Target, an Appr-1-p processing domain protein from Actinomycetes: MPTTHTTGDLLTLGLPALAHGCNCRGSMAGGIARQVRERWPALVREYERRCLAGEFRLGDVMPWETPEGVVVYNLATQVERGADARLEAIDATVRAALADAAARGIDRLGVPHLGSGIGGLRWPDVWKLLEDAGAGSPVELVVVGRVHRDRG

Starting nanobody (VHH): QGQLVESGGGLVQPGGSLRLSCADAGDISNVVARAWYRQAPGKERELVARISRSGNTKYADFVKGRFTISRDNAKSTLYLQMNSLKPEDTAMYYCARWDVNKSDNVVKIYWGQGTRVTVSA

Here is the predicted structure of the unmutated complex.
Amino acid sequence: MPTTHTTGDLLTLGLPALAHGCNCRGSMAGGIARQVRERWPALVREYERRCLAGEFRLGDVMPWETPEGVVVYNLATQVERGADARLEAIDATVRAALADAAARGIDRLGVPHLGSGIGGLRWPDVWKLLEDAGAGSPVELVVVGRVHRDRG
Amino acid sequence: QGQLVESGGGLVQPGGSLRLSCADAGDISNVVARAWYRQAPGKERELVARISRSGNTKYADFVKGRFTISRDNAKSTLYLQMNSLKPEDTAMYYCARWDVNKSDNVVKIYWGQGTRVTVSA
């Protein structure tokens, strides 16, 4: 499927699934990760438990079925907080999330600008990975850019 | 390489119609989606339409309501109804399917050999 780009709020576009980048230290303090923490506290508790137990490592994916029926993919794209995003981890985790979504009968997966903000990667490099990952999947990968930051 | 066989291509005048068929002789228990792609001479292969296992459809923007993807699951057959054909629709048309292995979630794509569509005055 062609990877598409739109602008809006990832959590409110009515998508059947969404993904976001995570560190392996158990912190969801900024950007889209903060919004995930505020919306789904039970998700955060399991993510923190796995991080503390050493069960969420670079390249891992934690799927989470929300009460609303949206599937949230928590992607281990970096080990540390801050500018530690890894292209190889983004590639592996996005492909694993697309495969899991396909197996669940989900036809669209929303992602933010993974790894390019706080994570420190260049967006064109990440975009190329997302295009290639989407091309091999029956799931439409929808990249959602922010129009305006409300609370960060 | 796939177990997919396309048919229904041919020569048609602008404004004409064709119905493409894709027979799937393989095991369909793991199929998560099916699609039509096309490749014009000197161009990259592009999506025309996809239908998911649940029946949700997606069309490329250039289709503009002229084509309809459909399926008959009892016959394991995929269709593309092509109306209001234009010279720019001239291409090789391929059917594709995505399978998932549920034990490891590996997604594989299978391709047919294609059927030729020529739209010429």
């Amino acid at each position: 499927m062609p990877t598409t780009h739109t602008t809006g709020d990832l959590l409110t576009l009515g998508l059947p699934a969404l993904a976001h980048g995570c560190n392996c230290r158990g912190s969801m303090a900024g950007g889209i990760a903060r919004q995930v923490r505020e919306r789904w506290p039970a998700l955060v508790r399991e993510y923190e438990r796995r991080c503390l137990a050493g069960e969420f490592r670079l390249g891992d994916v934690m799927p989470w079925e929300t009460p609303e029926g949206v599937v949230v993919y928590n992607l281990a794209t970096q080990v540390e907080r801050g500018a530690d995003a890894r292209l190889e981890a983004i590639d592996a985790t996005v492909r694993a999330a697309l495969a899991d979504a396909a197996a669940r009968g989900i036809d669209r997966l929303g992602v933010p600008h993974l790894g390019s903000g706080i994570g420190g990667l260049r967006w064109p490099d990440v975009w190329k990975l997302l295009e290639d990952a989407g091309a091999g999947s029956p799931v439409e990968l929808v990249v959602v850019g922010r129009v305006h930051r409300d609370r960060g | 390489q796939g177990q997919l066989v396309e048919s229904g291509g041919g020569l048609v005048q602008p404004g004409g119609s064709l119905r493409l068929s894709c027979a799937d002789a393989g095991d369909i228990s793991n199929v998560v989606a099916r699609a039509w792609y096309r490749q014009a001479p000197g161009k990259e292969r592009e999506l025309v339409a996809r239908i998911s296992r649940s029946g949700n459809t997606k069309y490329a923007d250039f289709v503009k309501g002229r084509f309809t993807i459909s399926r008959d699951n009892a016959k394991s057959t995929l269709y593309l109804q092509m109306n209001s054909l234009k010279p720019e629709d001239t291409a090789m048309y391929y059917c594709a399917r995505w399978d998932v292995n549920k034990s490891d979630n590996v997604v594989k794509i299978y391709w047919g050999q294609g059927t030729r569509v020529t739209v010429s005055a």

The site combined two helical stretches of the target, Arg95 to Arg104 and Ala135 to Gly136, with nearby loops and the strand residue Glu140. The nanobody's CDR1 and CDR3 covered a mostly nonpolar patch around target Ala99, Ala102 and Pro138, while CDR2 reached target Met1, Asp107 and Glu140. Numbering is sequential along each chain and follows no antibody scheme.

All structures and binding effects were computed, not measured, and may be mistaken. Each candidate carried changes to the template, the best nanobody up to that point.

## Candidate 1

Asn105→Leu replaced a CDR3 residue that only grazed target Ala99, Asp100 and Ala103. Predicted binding was improved, and this became the template. Leucine settled against target Ala99 and Asp100, probably because a nonpolar side chain suited this alanine-rich helix better than an amide.

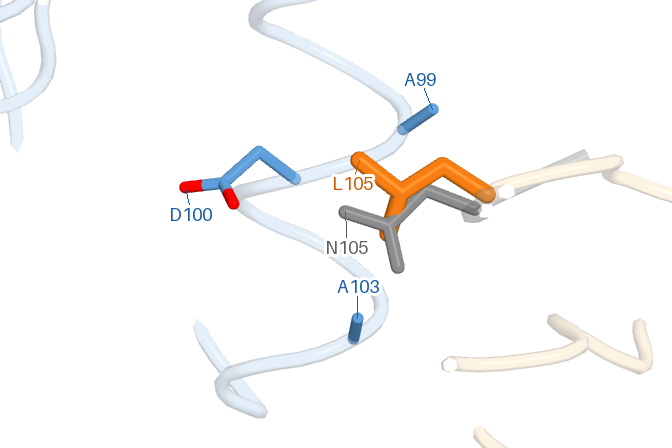
Asn105→Leu beside target Ala99, Asp100 and Ala103, with the old side chain gray, the new one orange and target residues blue. These views use one predicted model apiece and draw its polar contacts as dashes; only those that persist from model to model count as bonds in the text.

## Candidate 2

Val100→Met + Val107→Tyr enlarged two CDR3 residues that had rested on target Ala103 and Ala99, respectively. The calculation disfavored the pair, and the template stayed.

Met100 touched target Ala99 and Ala103. Tyr107 lay against target Ala99, Ala102 and Pro138 and hydrogen-bonded to the backbone of Leu98 and Ala99. Binder Leu105, however, lost its contact with target Ala99. The added bulk may have crowded the loop, though neither change was tested alone.

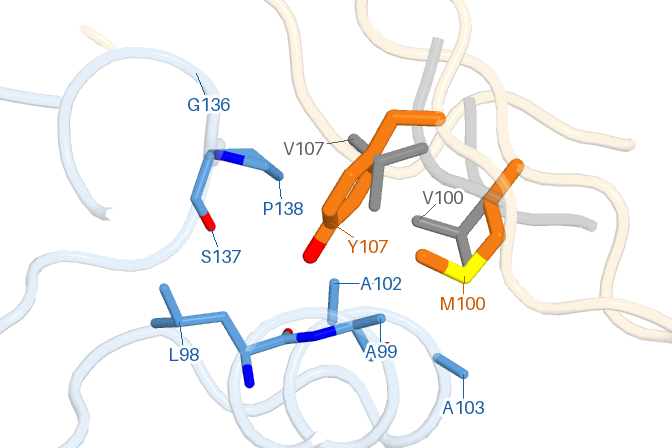
Val100→Met + Val107→Tyr near target Leu98, Ala99, Ala102, Ala103 and Pro138.

## Candidate 3

Arg50→Phe changed a CDR2 residue that touched target Met1, formed a salt bridge with Asp107 and hydrogen-bonded to the backbone of Asp107 and Pro138. Predicted affinity was far lower, and the change was dropped. No reliable pose emerged, but a phenyl ring has neither charge nor hydrogen-bond donors, so it presumably could not replace arginine's polar contacts.

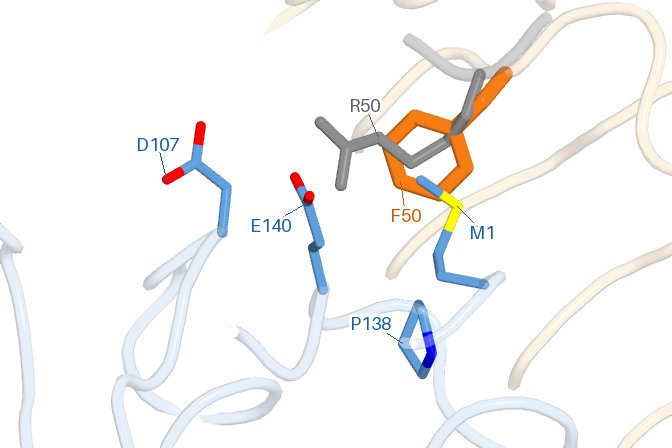
Arg50→Phe with target Met1, Asp107, Pro138 and Glu140.

## Candidate 4

Val107→Ile added one carbon to a side chain that sat on target Ala99. The candidate was predicted to bind better and became the template.

Isoleucine reached target Leu98, Ala99, Ser137 and Pro138, apparently filling the space between helix and loop more fully. Binder Val100 also gained contact with target Ala99. Binder Arg50 now leaned on target Pro138 but gave up its salt bridge and backbone hydrogen bond with Asp107, suggesting that those particular links were dispensable.

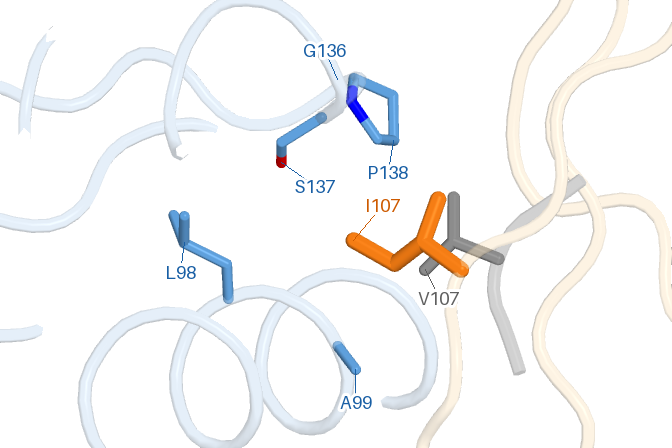
Val107→Ile among target Leu98, Ala99, Ser137 and Pro138.

## Candidate 5

Val100→Pro altered a CDR3 residue that now rested on target Ala99. Predicted binding was sharply reduced, so valine stayed. The complex could not be modelled with confidence. Proline restricts the backbone and lacks an amide hydrogen, and it may have distorted a loop that carried much of the interface.

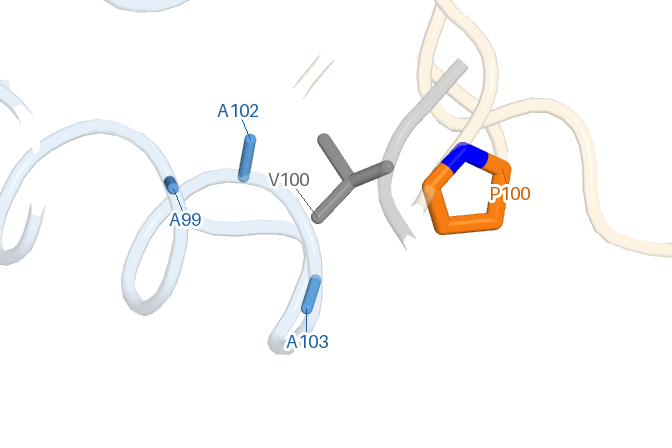
Val100→Pro beside target Ala99, Ala102 and Ala103.

## Candidate 6

Arg53→His exchanged a CDR2 residue that hydrogen-bonded to the backbone of target Ala103. Predicted binding was essentially unchanged, and the template kept arginine. Histidine made no lasting contact with the target, so the original bond probably contributed little, as is common when water can take a partner's place.

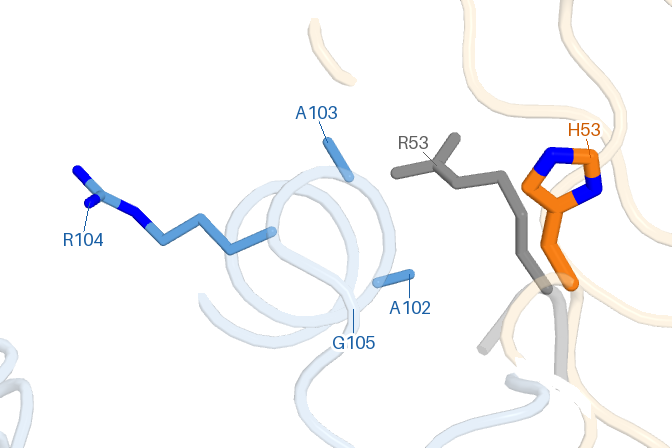
Arg53→His near target Ala102, Ala103, Arg104 and Gly105.

## Candidate 7

Trp98→Ser replaced a CDR3 residue that lay over target Ser137 and Pro138 and hydrogen-bonded to the backbone of Gly136. The calculation strongly disfavored it, and it was set aside.

Serine kept only the contact with target Pro138. Binder Ile109 picked up target Gly136, but binder Val100 and Lys102 came away from target Ala99 and Ala103. The large ring seemed both to cover the target loop and to support the rest of CDR3.

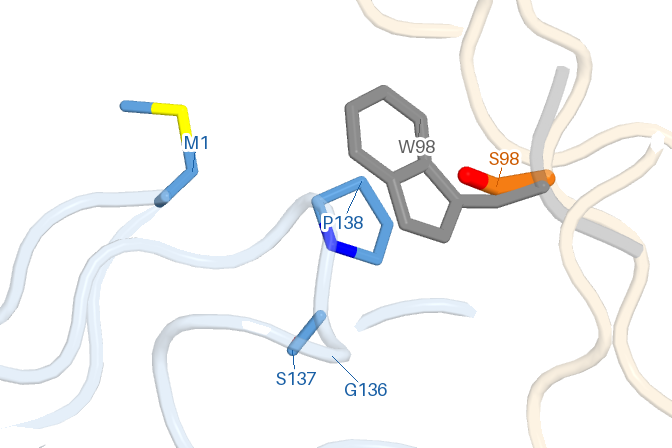
Trp98→Ser with target Met1, Gly136, Ser137 and Pro138.

## Candidate 8

Asn56→Ser + Trp98→Asn involved two binder loops. In CDR2, Asn56 had touched and hydrogen-bonded to target Asp107, while Trp98 had engaged target Gly136 through Pro138. This candidate was predicted to bind much worse and was not kept. It gave no trustworthy pose. Losing the ring was a plausible cause, given candidate 7, but the change at 56 could also have contributed.

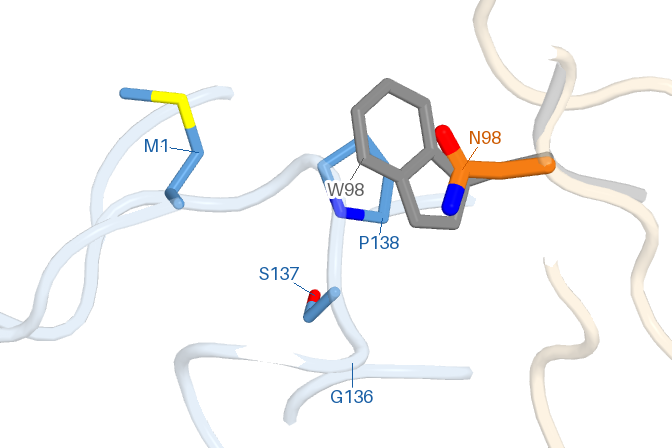
Trp98→Asn near target Gly136, Ser137 and Pro138.

## Candidate 9

Ser54→Asn + Trp98→Tyr changed a CDR2 serine that brushed target Gly105 and Asp107, together with the tryptophan on target Gly136 through Pro138. Predicted affinity was higher, and both changes entered the template.

Asn54 hydrogen-bonded to the backbone of target Gly105. Tyr98 still covered target Ser137 and Pro138 but lacked the bond to Gly136, which binder Ile109 now touched. An aromatic ring apparently preserved the packing on proline, while the longer asparagine reached a new partner. The gain could not be assigned to either change alone.

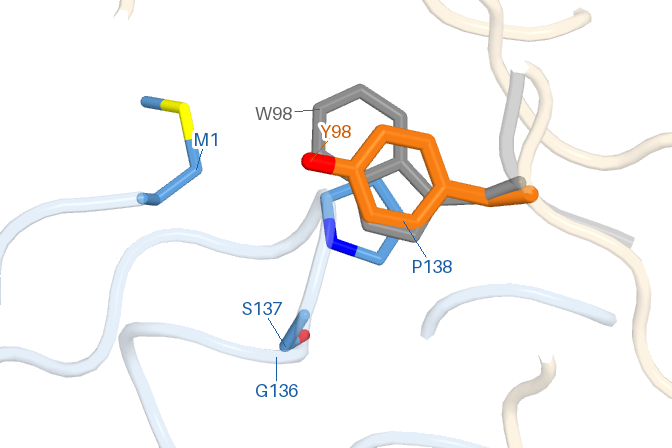
Trp98→Tyr beside target Gly136, Ser137 and Pro138.

## Candidate 10

Ser52→Phe + Lys58→Ser both fell in CDR2. Ser52 had hydrogen-bonded to target Asp107, and Lys58 had touched target Met1 and formed a salt bridge with Glu140. Predicted binding was reduced, and neither change was retained.

Phe52 pressed against target Gly105, Ile106, Asp107 and Pro138, while Ser58 found no stable partner. Binder Arg53, Asn54 and Asn56 lost their previous hydrogen bonds, although Arg50 and Asn54 formed others to the target backbone. The new packing probably failed to repay the lost salt bridge and the rearranged polar network.

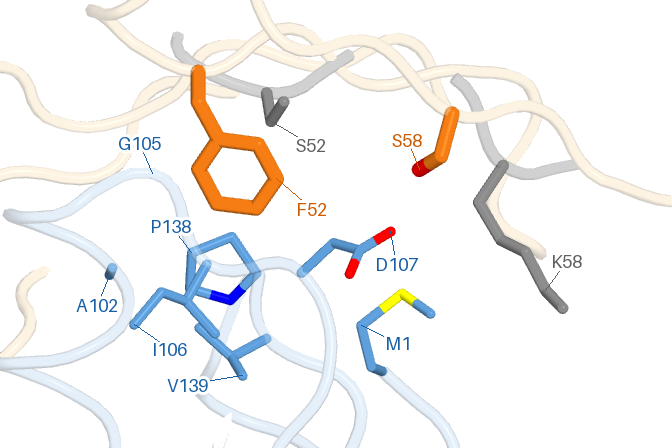
Ser52→Phe + Lys58→Ser with target Met1, Gly105, Ile106, Asp107 and Pro138.

## Candidate 11

Leu105→Asn restored the starting residue where leucine lay on target Ala99 and Asp100. The reversal was disfavored by the calculation, so leucine remained. Asparagine touched target Ala99 and hydrogen-bonded to the backbone of Ala96. In agreement with candidate 1, nonpolar coverage of this helix appeared to be worth more than an added polar bond.

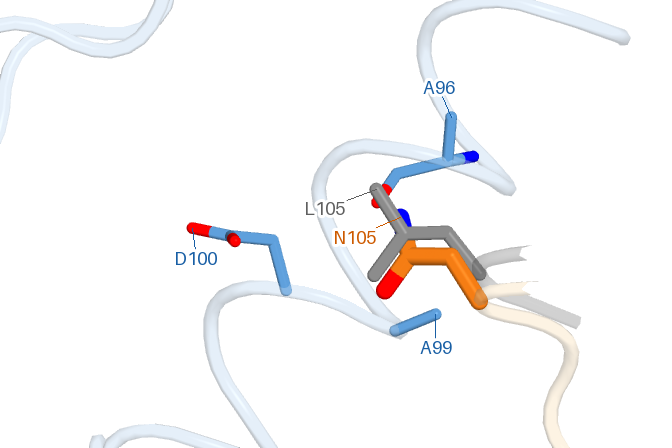
Leu105→Asn near target Ala96, Ala99 and Asp100.

## Candidate 12

Ile107→Asp changed the residue spanning target Leu98, Ala99, Ser137 and Pro138. Predicted affinity fell steeply, and the template stood. There was no dependable pose to inspect. Burying a carboxylate in this largely nonpolar spot would likely strip its water without supplying a countercharge.

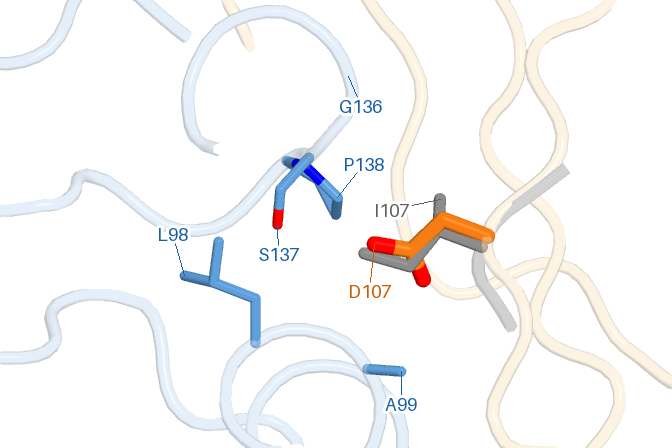
Ile107→Asp among target Leu98, Ala99, Ser137 and Pro138.

## Candidate 13

Val106→Gly + Ile109→Thr changed two CDR3 residues, the first skimming target Ala99 and the second resting on target Gly136. The pair was predicted to bind worse and was dropped.

Gly106 and Thr109 made only glancing contact with those partners. Binder Leu105 lost target Asp100, while framework Leu47 gained target Pro2. Thinner packing at 109, a more flexible loop with glycine, or both could explain the result.

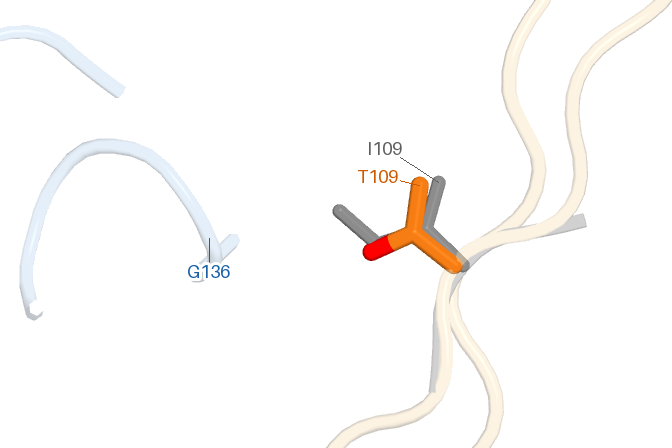
Ile109→Thr beside target Gly136.

## Candidate 14

Asn56→Asp altered the amide that touched and hydrogen-bonded to target Asp107. Predicted affinity was lower, so asparagine was kept. The new carboxylate sat close to that of target Asp107. Because the side chain's shape hardly differed, charge repulsion and the loss of a hydrogen-bond donor were the likely causes.

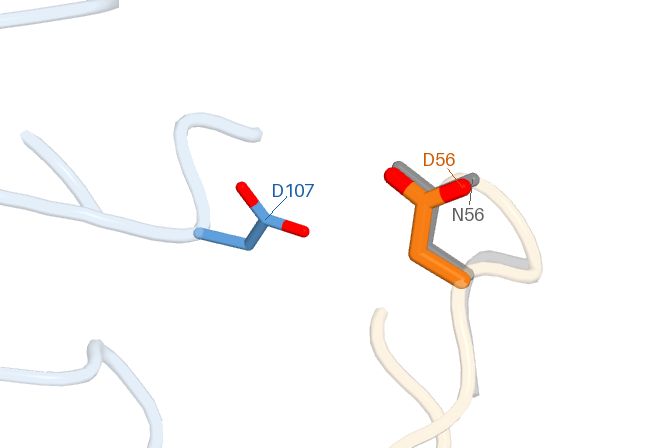
Asn56→Asp next to target Asp107.

## Candidate 15

Asn56→Tyr + Tyr98→Val replaced a partner of target Asp107 and the ring over target Ser137 and Pro138. Predicted binding was greatly reduced, and the template was left as it was. The nanobody could not be placed with confidence. Bulk at 56 and the missing ring at 98 were both possible causes, which this pair could not separate.

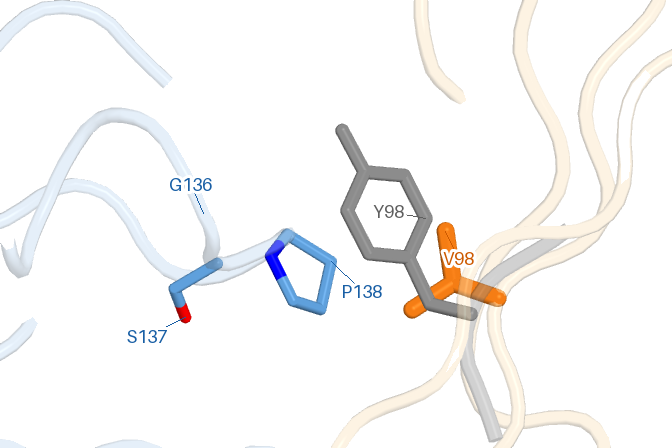
Tyr98→Val with target Gly136, Ser137 and Pro138.

## Candidate 16

Tyr98→Arg put a long, positively charged side chain where tyrosine had covered target Ser137 and Pro138. It was heavily disfavored by the calculation and was not adopted. Although no convincing pose resulted, the outcome suggested that size alone was insufficient here and that the aromatic face mattered.

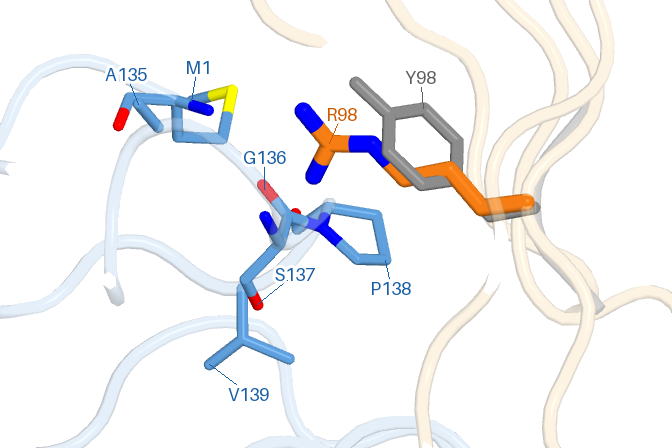
Tyr98→Arg laid onto the earlier design's pose, near target Gly136, Ser137 and Pro138.

## Candidate 17

Tyr98→Val, this time alone, again replaced the ring on target Ser137 and Pro138. The candidate was predicted to bind far worse, and tyrosine stayed. Its pose was uncertain, but valine was probably too short to cover the target loop, despite being hydrophobic. This change could by itself account for a large loss like that of candidate 15, leaving the effect of Asn56→Tyr unknown.

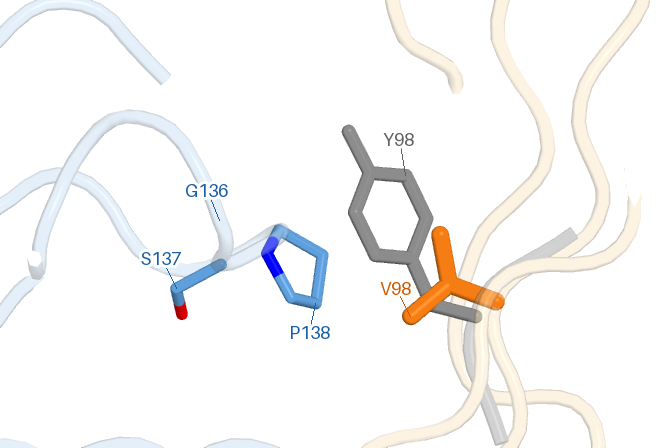
Tyr98→Val beside target Gly136, Ser137 and Pro138.

## The resulting design

Candidate 9 was the best overall. It carried Ser54→Asn + Trp98→Tyr + Asn105→Leu + Val107→Ile, had a confidently modelled interface, and was predicted to bind far better than the start.

Final sequence: QGQLVESGGGLVQPGGSLRLSCADAGDISNVVARAWYRQAPGKERELVARISRNGNTKYADFVKGRFTISRDNAKSTLYLQMNSLKPEDTAMYYCARYDVNKSDLVIKIYWGQGTRVTVSA

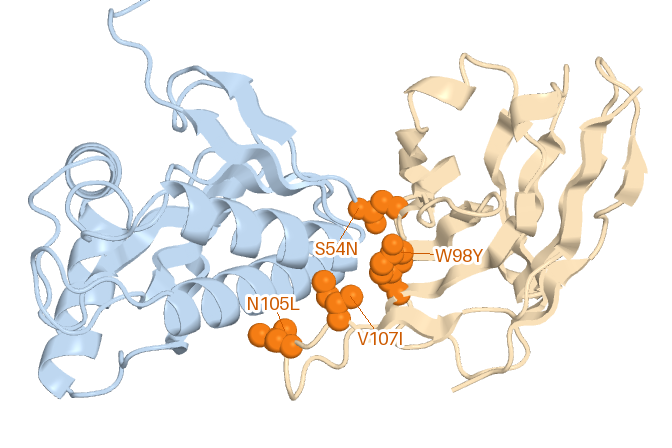
The whole final complex, with the target pale blue, the binder pale orange and side chains that differ from the start as orange spheres.

In CDR3, the predictions favored close nonpolar packing. Binder position 98 called for an aromatic ring, tyrosine or tryptophan, over target Ser137 and Pro138. Isoleucine was preferred at 107, between the target's helix and loop, and leucine at 105, against target Ala99 and Asp100. Binder Val100 and Ile109 completed this surface.

In CDR2, they favored polar side chains: Arg50 at the backbone of target Pro138, and neutral Asn56 at target Asp107. Binder Ser52, Asn54 and Lys58 added links to target Asp107, Gly105 and Glu140, respectively, but were tested only in pairs. Position 53 tolerated histidine.

The predictions argued against small or nonaromatic residues at binder position 98, a carboxylate at 56 or 107, asparagine at 105, proline at 100 and phenylalanine at 50. Combinations adding considerable bulk at 52, or at 100 and 107, were also disfavored, even though they made new contacts.